# Substitutions in a minibinder against a Zn-ribbon OB-fold protein

The target is a Zn-ribbon domain-containing OB-fold protein from Alphaproteobacteria.

Target sequence: MPYLPTDMPFPDLSLDSEEFWRHCNEGRLMFQTCRCCGVVRHPPTPFCGGCQSEHYEWVEAPKTGRIFSYTVVYKESHKSVVGSLPYNIALVEFADFKDLRLVSNIIDMEPSGLHIGMEVILVWEAGPGGQQVPRFMAKRA

Starting binder: GLEVEAVLEDDKVKVEVVVDDGKVVEVEVELDKEVEILVTDDDDDDDEAIYNVVRAQRHRGAIYVTVQLIYGNMIYFKNFRLPQ

Folding the sequences together gives this model.
């Protein structure tokens, strides 16, 4: 069952974001990496903020990450989440991807189970149009 | 679902993020800086928890604004150049 209801809005598919979401549909979580200075960045942009290079490659993230920070939402923010409260919003970081954090949700987890530094593993959740969305679950063992 | 407007005023960029056709989140960010905001407001009926990252960057004589947020369970991001 999806962590939140399937009637939530679809992702916005701009040009740079379209490639990111296409990778997701192929089961790969990919981030832009500058070919000039090696900095990994997200969300997608046409240039590197550090060195201004427009040359990059997509690099796949590890399947395991850690919670960098999180918050728990107790108040209705969209009518479609009324039955899903409380839910969390988490920033996930990955080994060797310095200073990169992906915003997502930790599914199948009560708020009391969330901890900064907690290991999580990538899972895929289909949205209403079949678009794969990266979510995370607690890593067991 | 995500509409973003931004205006350069002095050396800051004022960004308005519009969600659900009427809810507005306003952020000010200095050029070449970013602001991370989690908006959880319990003093208003229209509140929503939004996790926002707003970045304003100069590139080749233009100013680019990047917005990343979660809205409900959807992850949105946009990057656009400010009008001249």
């Amino acid at each position: 069952m999806p962590y939140l209801p399937t009637d939530m809005p679809f992702p916005d598919l701009s040009l740079d974001s379209e490639e990111f979401w296409r990778h997701c549909n192929e089961g790969r979580l990919m981030f832009q990496t500058c070919r000039c200075c090696g900095v990994v960045r997200h969300p997608p942009t046409p240039f590197c903020g550090g060195c201004q290079s427009e040359h990059y490659e997509w690099v796949e993230a590890p399947k395991t990450g850690r919670i960098f920070s999180y918050t728990v939402v107790y108040k209705e923010s969209h009518k479609s989440v009324v039955g899903s409260l409380p839910y969390n919003i988490a920033l996930v970081e990955f080994a060797d991807f310095k200073d990169l954090r992906l915003v997502s949700n930790i599914i199948d987890m009560e708020p009391s189970g969330l901890h900064i530094g907690m290991e999580v593993i990538l899972v895929w959740e289909a949205g209403p149009g079949g678009q794969q969305v990266p979510r995370f679950m607690a890593k067991r063992a | 679902g995500l509409e973003v407007e931004a205006v350069l005023e002095d050396d800051k960029v004022k960004v308005e993020v519009v969600v659900d056709d009427g809810k507005v989140v306003e952020v000010e960010v200095e050029l070449d800086k970013e602001v991370e905001i989690l908006v959880t407001d319990d003093d208003d009926d229209d509140d929503e928890a939004i996790y926002n990252v707003v970045r304003a960057q100069r590139h080749r004589g233009a100013i680019y604004v990047t917005v990343q947020l979660i809205y409900g369970n959807m992850i949105y991001f946009k990057n656009f150049r400010l009008p001249q």

Every structure and binding outcome here comes from computation rather than experiment.

## Variant 1

Q: Do Y64R and Y71A strengthen binding to the target?

A: No, predicted binding gets far weaker, with no reliable placement of the binder. Its strand residue Tyr64 originally rests against target Phe47, and its loop residue Tyr71 against target His78. Losing either aromatic contact could be responsible.

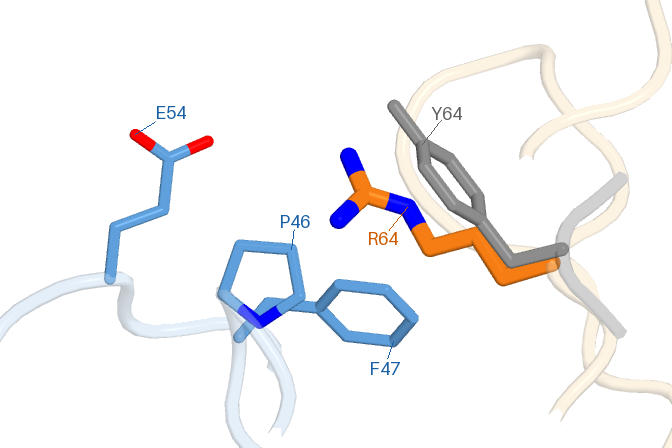
Y64R overlaid on the earlier pose near target Pro46, Phe47 and Glu54, with the old side chain gray, the new one orange and target residues blue. Dashes in these pictures mark polar contacts in a single prediction; a bond that most other predictions lack is treated as absent in the text.

## Variant 2

Q: Is the V53F, R60K variant worth pursuing for binding?

A: Yes, it is predicted to bind better and becomes the best design so far. The binder's Val53 has no stable partner, whereas the larger Phe53 reaches from its strand to target Pro43, plausibly adding nonpolar contact. Binder Lys60 preserves the salt bridge to target Glu54. The pose also moves, and neither substitution can take sole credit.

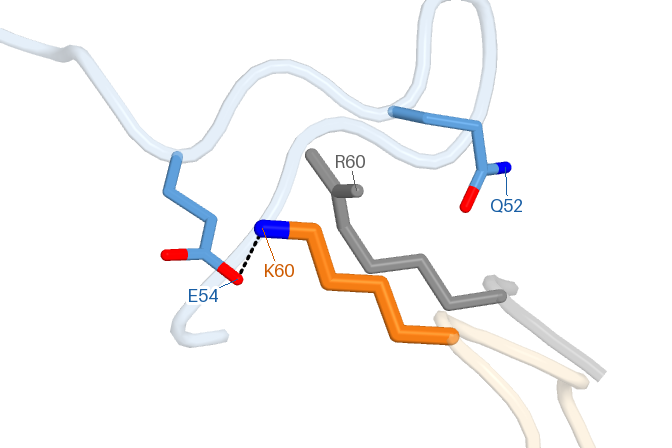
R60K beside target Gln52 and Glu54.

## Variant 3

Q: In the model, do D42L, E48Q, R58A and Y71A tighten or loosen the complex?

A: They loosen it greatly, leaving the pose uncertain. Beforehand, binder Glu48 meets target Ile89, while binder Asp42 and Arg58 only graze the target. Y71A again removes the ring beside target His78, making it a suspect.

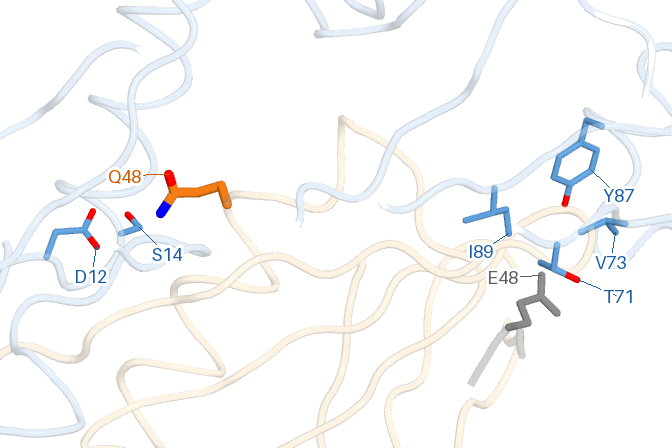
E48Q overlaid on the earlier pose near target Thr71, Val73, Tyr87 and Ile89.

## Variant 4

Q: Do D42L and F80R strengthen binding?

A: No, predicted binding gets weaker. Binder loop position 42 skims target Lys75 either way, though leucine cannot complement its charge. Binder Arg80 gives up phenylalanine's faint contact with target Leu13. The binder shifts, and its Tyr51 leaves target Thr71, Ile89 and Leu91, which may contribute.

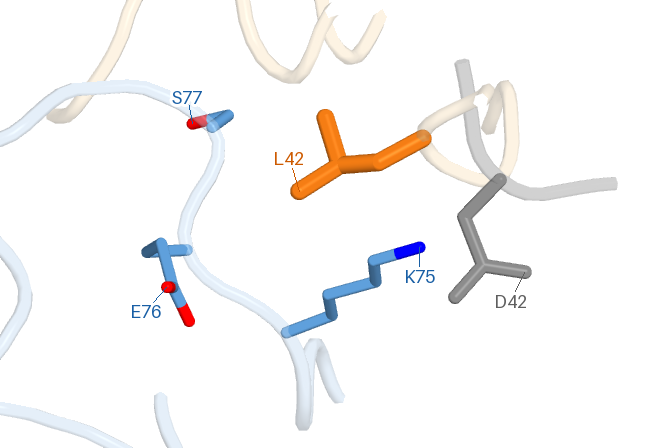
D42L near target Lys75, Glu76 and Ser77, with the old binder overlaid on the new pose.

## Variant 5

Q: Is the D45K, G72K variant worth pursuing?

A: Not for binding, which is predicted to stay about the same. In the binder's loops, Lys45 only brushes target Glu76, and Lys72 loses glycine's marginal contacts with target Val81 and Tyr87. Neither new charge finds a firm partner.

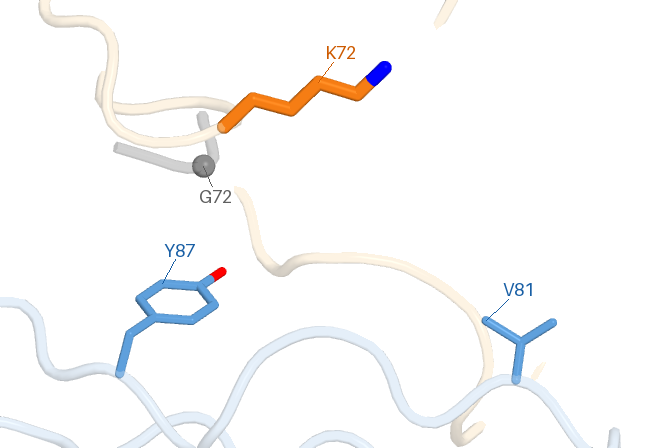
G72K near target Val81 and Tyr87.

## Variant 6

Q: Do D45N, I50V, Y51F and F77L tighten or loosen the modelled complex?

A: Neither; it is about as tight. Binder Phe51 loses tyrosine's contacts with target Thr71, Ile89, Leu91 and Val103. Binder Leu77 retains only Pro43 and Pro44 of the target patch that phenylalanine covers, and positions 45 and 50 contribute little. A new salt bridge from binder Glu36 to target Arg101 in the shifted pose may compensate.

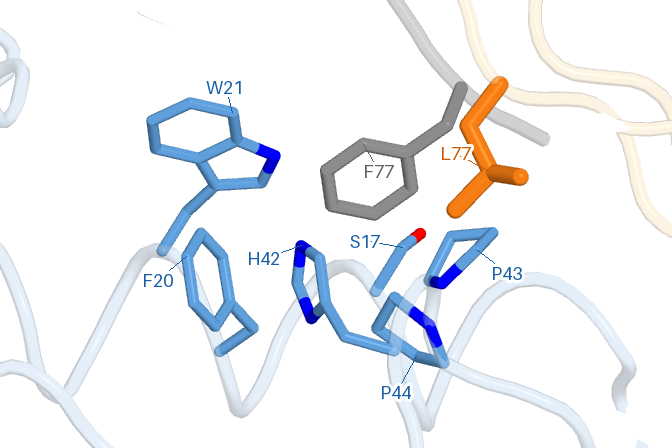
F77L beside target Ser17, Phe20, Trp21, His42, Pro43 and Pro44.

## Variant 7

Q: Does F77L alone strengthen binding?

A: No, predicted binding stays about the same, so Phe77 remains. This binder strand residue spans target Ser17, Phe20, Trp21, His42, Pro43 and Pro44, whereas leucine reaches only Pro43. The binder resettles, its Glu36 pairing with target Arg101 and its Leu38 meeting target Tyr70 and Thr71. These gains may offset the missing ring.

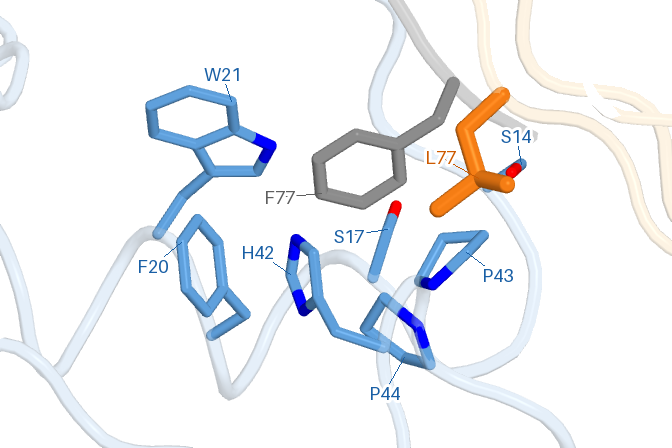
F77L near target Phe20, Trp21, His42 and Pro43.

## Variant 8

Q: Is the R58N, Y64P, Y71H, N73F variant worth pursuing?

A: No, it is predicted to bind far worse and has no dependable pose. Binder Tyr64's contacts with target Leu13, Pro46 and Phe47 are at stake, as are binder Tyr71's with target His78 and binder Asn73's backbone hydrogen bond to target Arg135. Proline may also distort the strand, since it lacks a backbone NH.

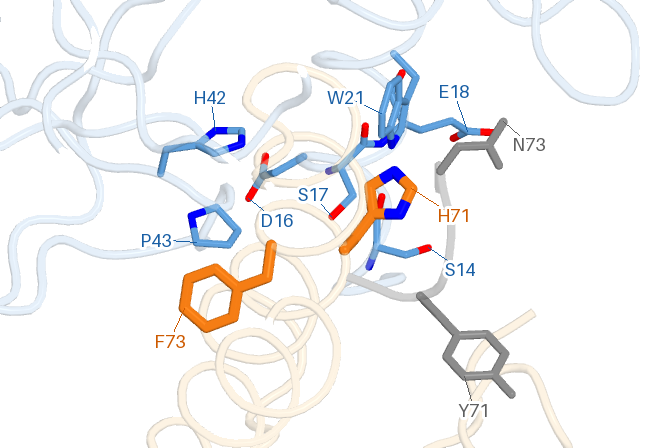
Y71H and N73F overlaid on the earlier pose, with target Ser17, Trp21, His42 and Pro43.

## Variant 9

Q: In the model, do K60R and G72A tighten or loosen the complex?

A: They loosen it. Binder Arg60 only grazes target Glu54, where lysine forms a salt bridge, and binder Ala72 makes just glancing contacts around target His78. Arginine does form that bridge in the starting design, so the shifted pose may be the problem. It also breaks binder His59's hydrogen bond to target Gln52 and brings binder Arg55 near the like-charged target Arg41.

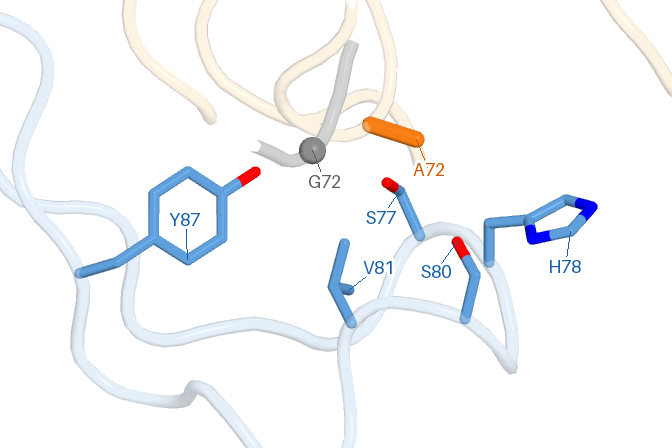
G72A near target Ser77, His78, Val81 and Tyr87.

## Variant 10

Q: Do D47L, H59D, T66I and N79M strengthen binding?

A: No, predicted binding falls sharply, and no convincing complex forms. Binder His59 normally lies against target Phe47 and hydrogen-bonds to target Gln52 and Glu54, where aspartate could be repelled. Binder Thr66 and Asn79, which meet target Pro43 and Thr45 respectively, also change, so the cause is unresolved.

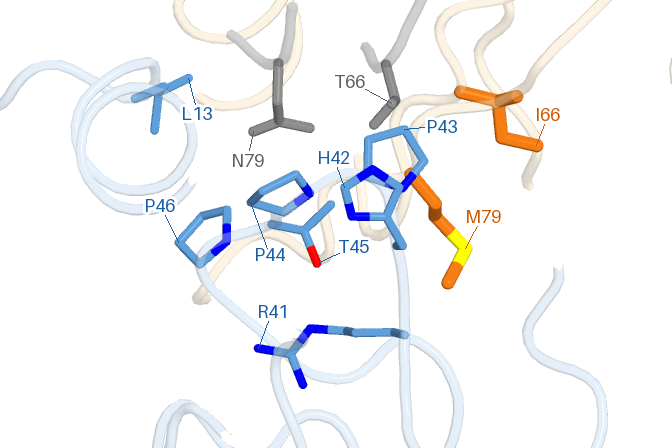
N79M and T66I overlaid on the earlier pose near target Pro43, Pro44 and Thr45.

## Variant 11

Q: Is the L69I, G72P, I75L, F77L variant worth pursuing?

A: Yes, it is predicted to bind better, and all four substitutions carry forward. Binder Pro72 nestles against target His78 and makes a backbone hydrogen bond to target Tyr87, perhaps by stiffening its loop. Binder Leu75 meets target Trp21 more firmly, Leu77 keeps only target Pro43, and Ile69 has no lasting contact. The pose shifts, pairing binder Glu36 with target Arg101. F77L alone is neutral, so the gain probably needs at least one of the others.

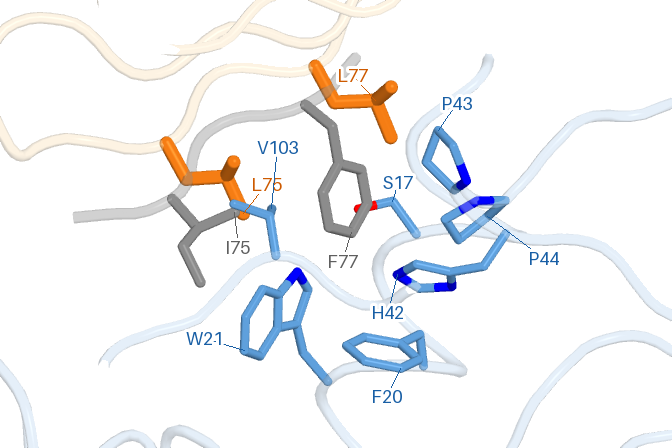
F77L and I75L near target Trp21, Pro43 and Val103.

## Variant 12

Q: Do D46T and H59I tighten or loosen the modelled complex?

A: They loosen it severely, and the binder's position becomes unclear. Threonine removes the charge behind binder Asp46's salt bridge to target Lys75. Isoleucine replaces the binder's His59 ring beside target Phe47 and Gln52. Either loss could matter.

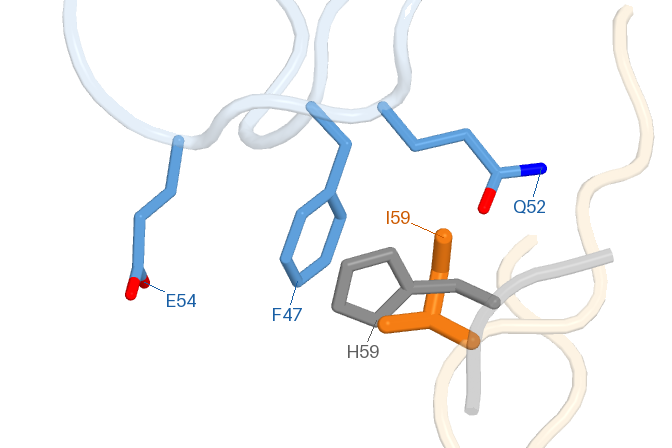
H59I near target Phe47, Gln52 and Glu54.

## Variant 13

Q: Do I70L and N73M strengthen binding?

A: No, predicted binding barely changes, and neither is kept. The longer binder Met73 reaches beyond target Val81 to Ser84 and Tyr87, but binder Leu70 loses target Val103 while retaining Ile89. Backbone hydrogen bonds to target Thr71 and Tyr87 also disappear, so gains and losses may cancel.

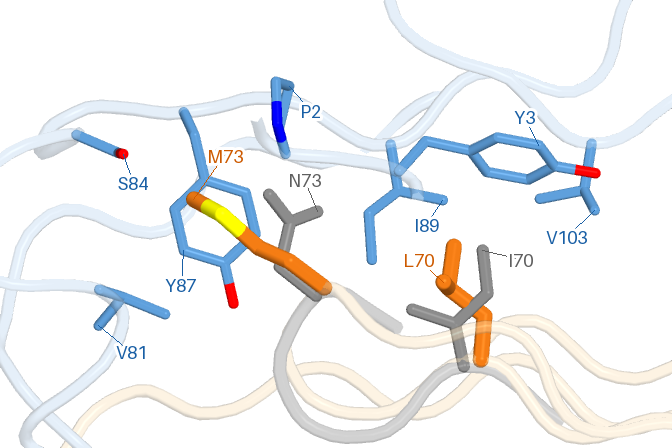
N73M and I70L near target Val81, Ser84, Tyr87, Ile89 and Val103.

## Variant 14

Q: Is the Q57L variant worth pursuing?

A: Yes, it is predicted to bind better and becomes the best design so far. This binder strand position trades a hydrogen bond to the backbone of target Cys48 for contact with target Phe47 and Gly49. A nonpolar side chain plausibly suits that aromatic surface. Binder Arg55 also moves away from target Arg41, while binder Asp41 gains a hydrogen bond to the backbone of target Tyr74.

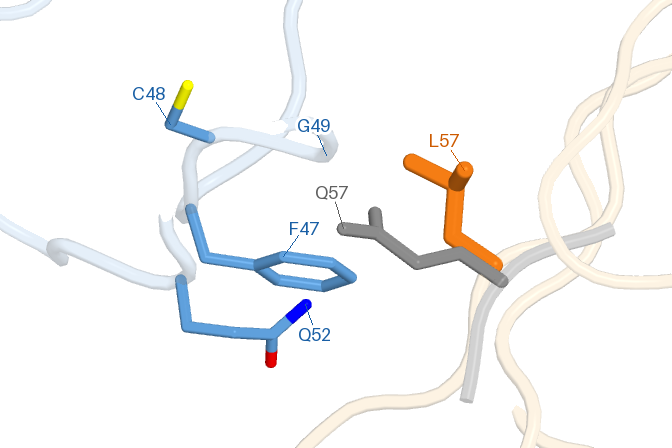
Q57L beside target Phe47, Cys48, Gly49 and Gln52.

## Variant 15

Q: In the model, do L38R, F53L, R58D and L77I tighten or loosen the complex?

A: They loosen it markedly, with no trustworthy pose. L38R puts a charge where the binder covers target Ser69, Tyr70, Thr71 and Ile89. F53L and L77I both alter contacts with target Pro43, and R58D reverses a charge beside target Gln52. Their effects cannot be separated.

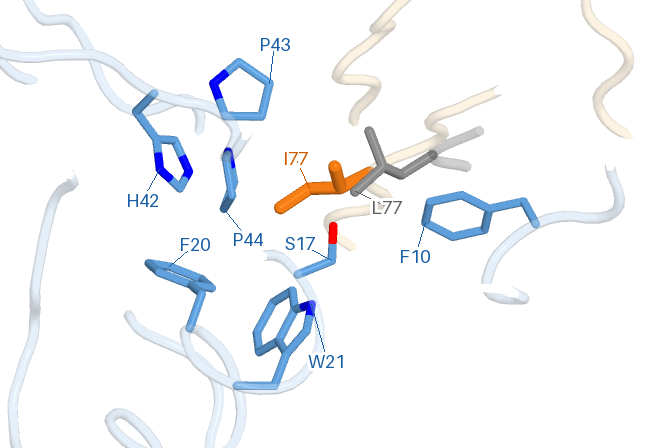
L77I near target Phe20, Trp21 and Pro43.

## Variant 16

Q: Does H59N strengthen binding?

A: No, predicted binding gets far weaker, and the pose is no longer credible. Binder His59 both rests against target Phe47 and hydrogen-bonds to target Gln52 and Glu54. Asparagine is polar too, but probably lacks the reach and ring surface to do both jobs.

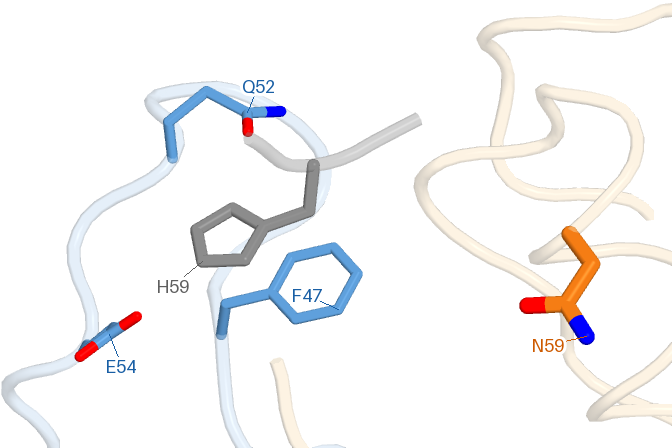
H59N overlaid on the earlier pose near target Phe47, Gln52 and Glu54.

## Variant 17

Q: Is the H59L, Y64Q variant worth pursuing?

A: No, it is predicted to bind far worse, without a well-defined pose. Both binder rings beside target Phe47 disappear, and leucine cannot make histidine's side-chain hydrogen bonds to target Gln52 and Glu54. The loss of His59 alone may be enough.

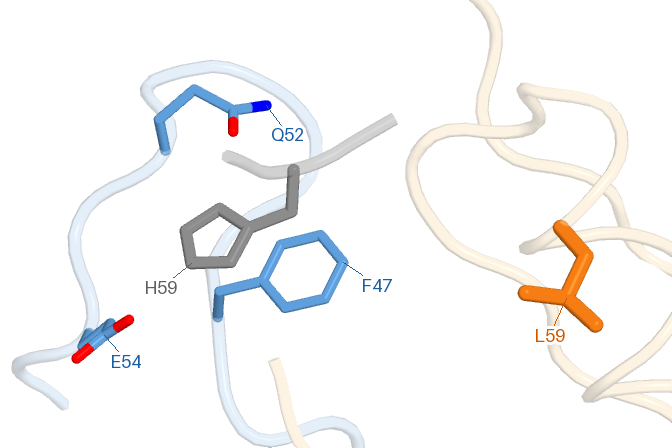
H59L overlaid on the earlier pose near target Phe47, Gln52 and Glu54.

## What the target wants

The best design overall is variant 14, carrying V53F, Q57L, R60K, L69I, G72P, I75L and F77L. It is predicted to bind far better than the starting binder, with a confidently modelled interface.

Final binder: GLEVEAVLEDDKVKVEVVVDDGKVVEVEVELDKEVEILVTDDDDDDDEAIYNFVRALRHKGAIYVTVQIIYPNMLYLKNFRLPQ

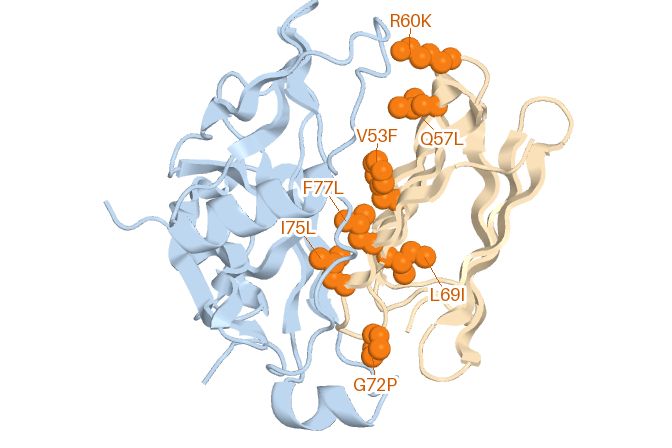
The final complex, with the target pale blue, the binder pale orange and side chains that differ from the start as orange spheres.

Around target Phe47, Gln52 and Glu54, the predictions favor a binder with nonpolar Leu57, the hydrogen-bonding ring of His59, positive Lys60 and aromatic Tyr64. Only Leu57 and His59 are supported by single substitutions.

Target Pro43 is covered by binder Phe53, Thr66 and Leu77, although phenylalanine serves about equally at 77. The target's strands take hydrophobic side chains from binder Leu38, Ile50, Tyr51 and Ile70, with acidic binder Glu36 facing target Arg101. Binder Pro72 fits against target His78 and Val81.

Above all, the predictions argue against replacing binder His59. Every variant that changes binder Arg58, Tyr64 or Tyr71 also loses a reliable pose, though always alongside other substitutions, so those positions call for caution.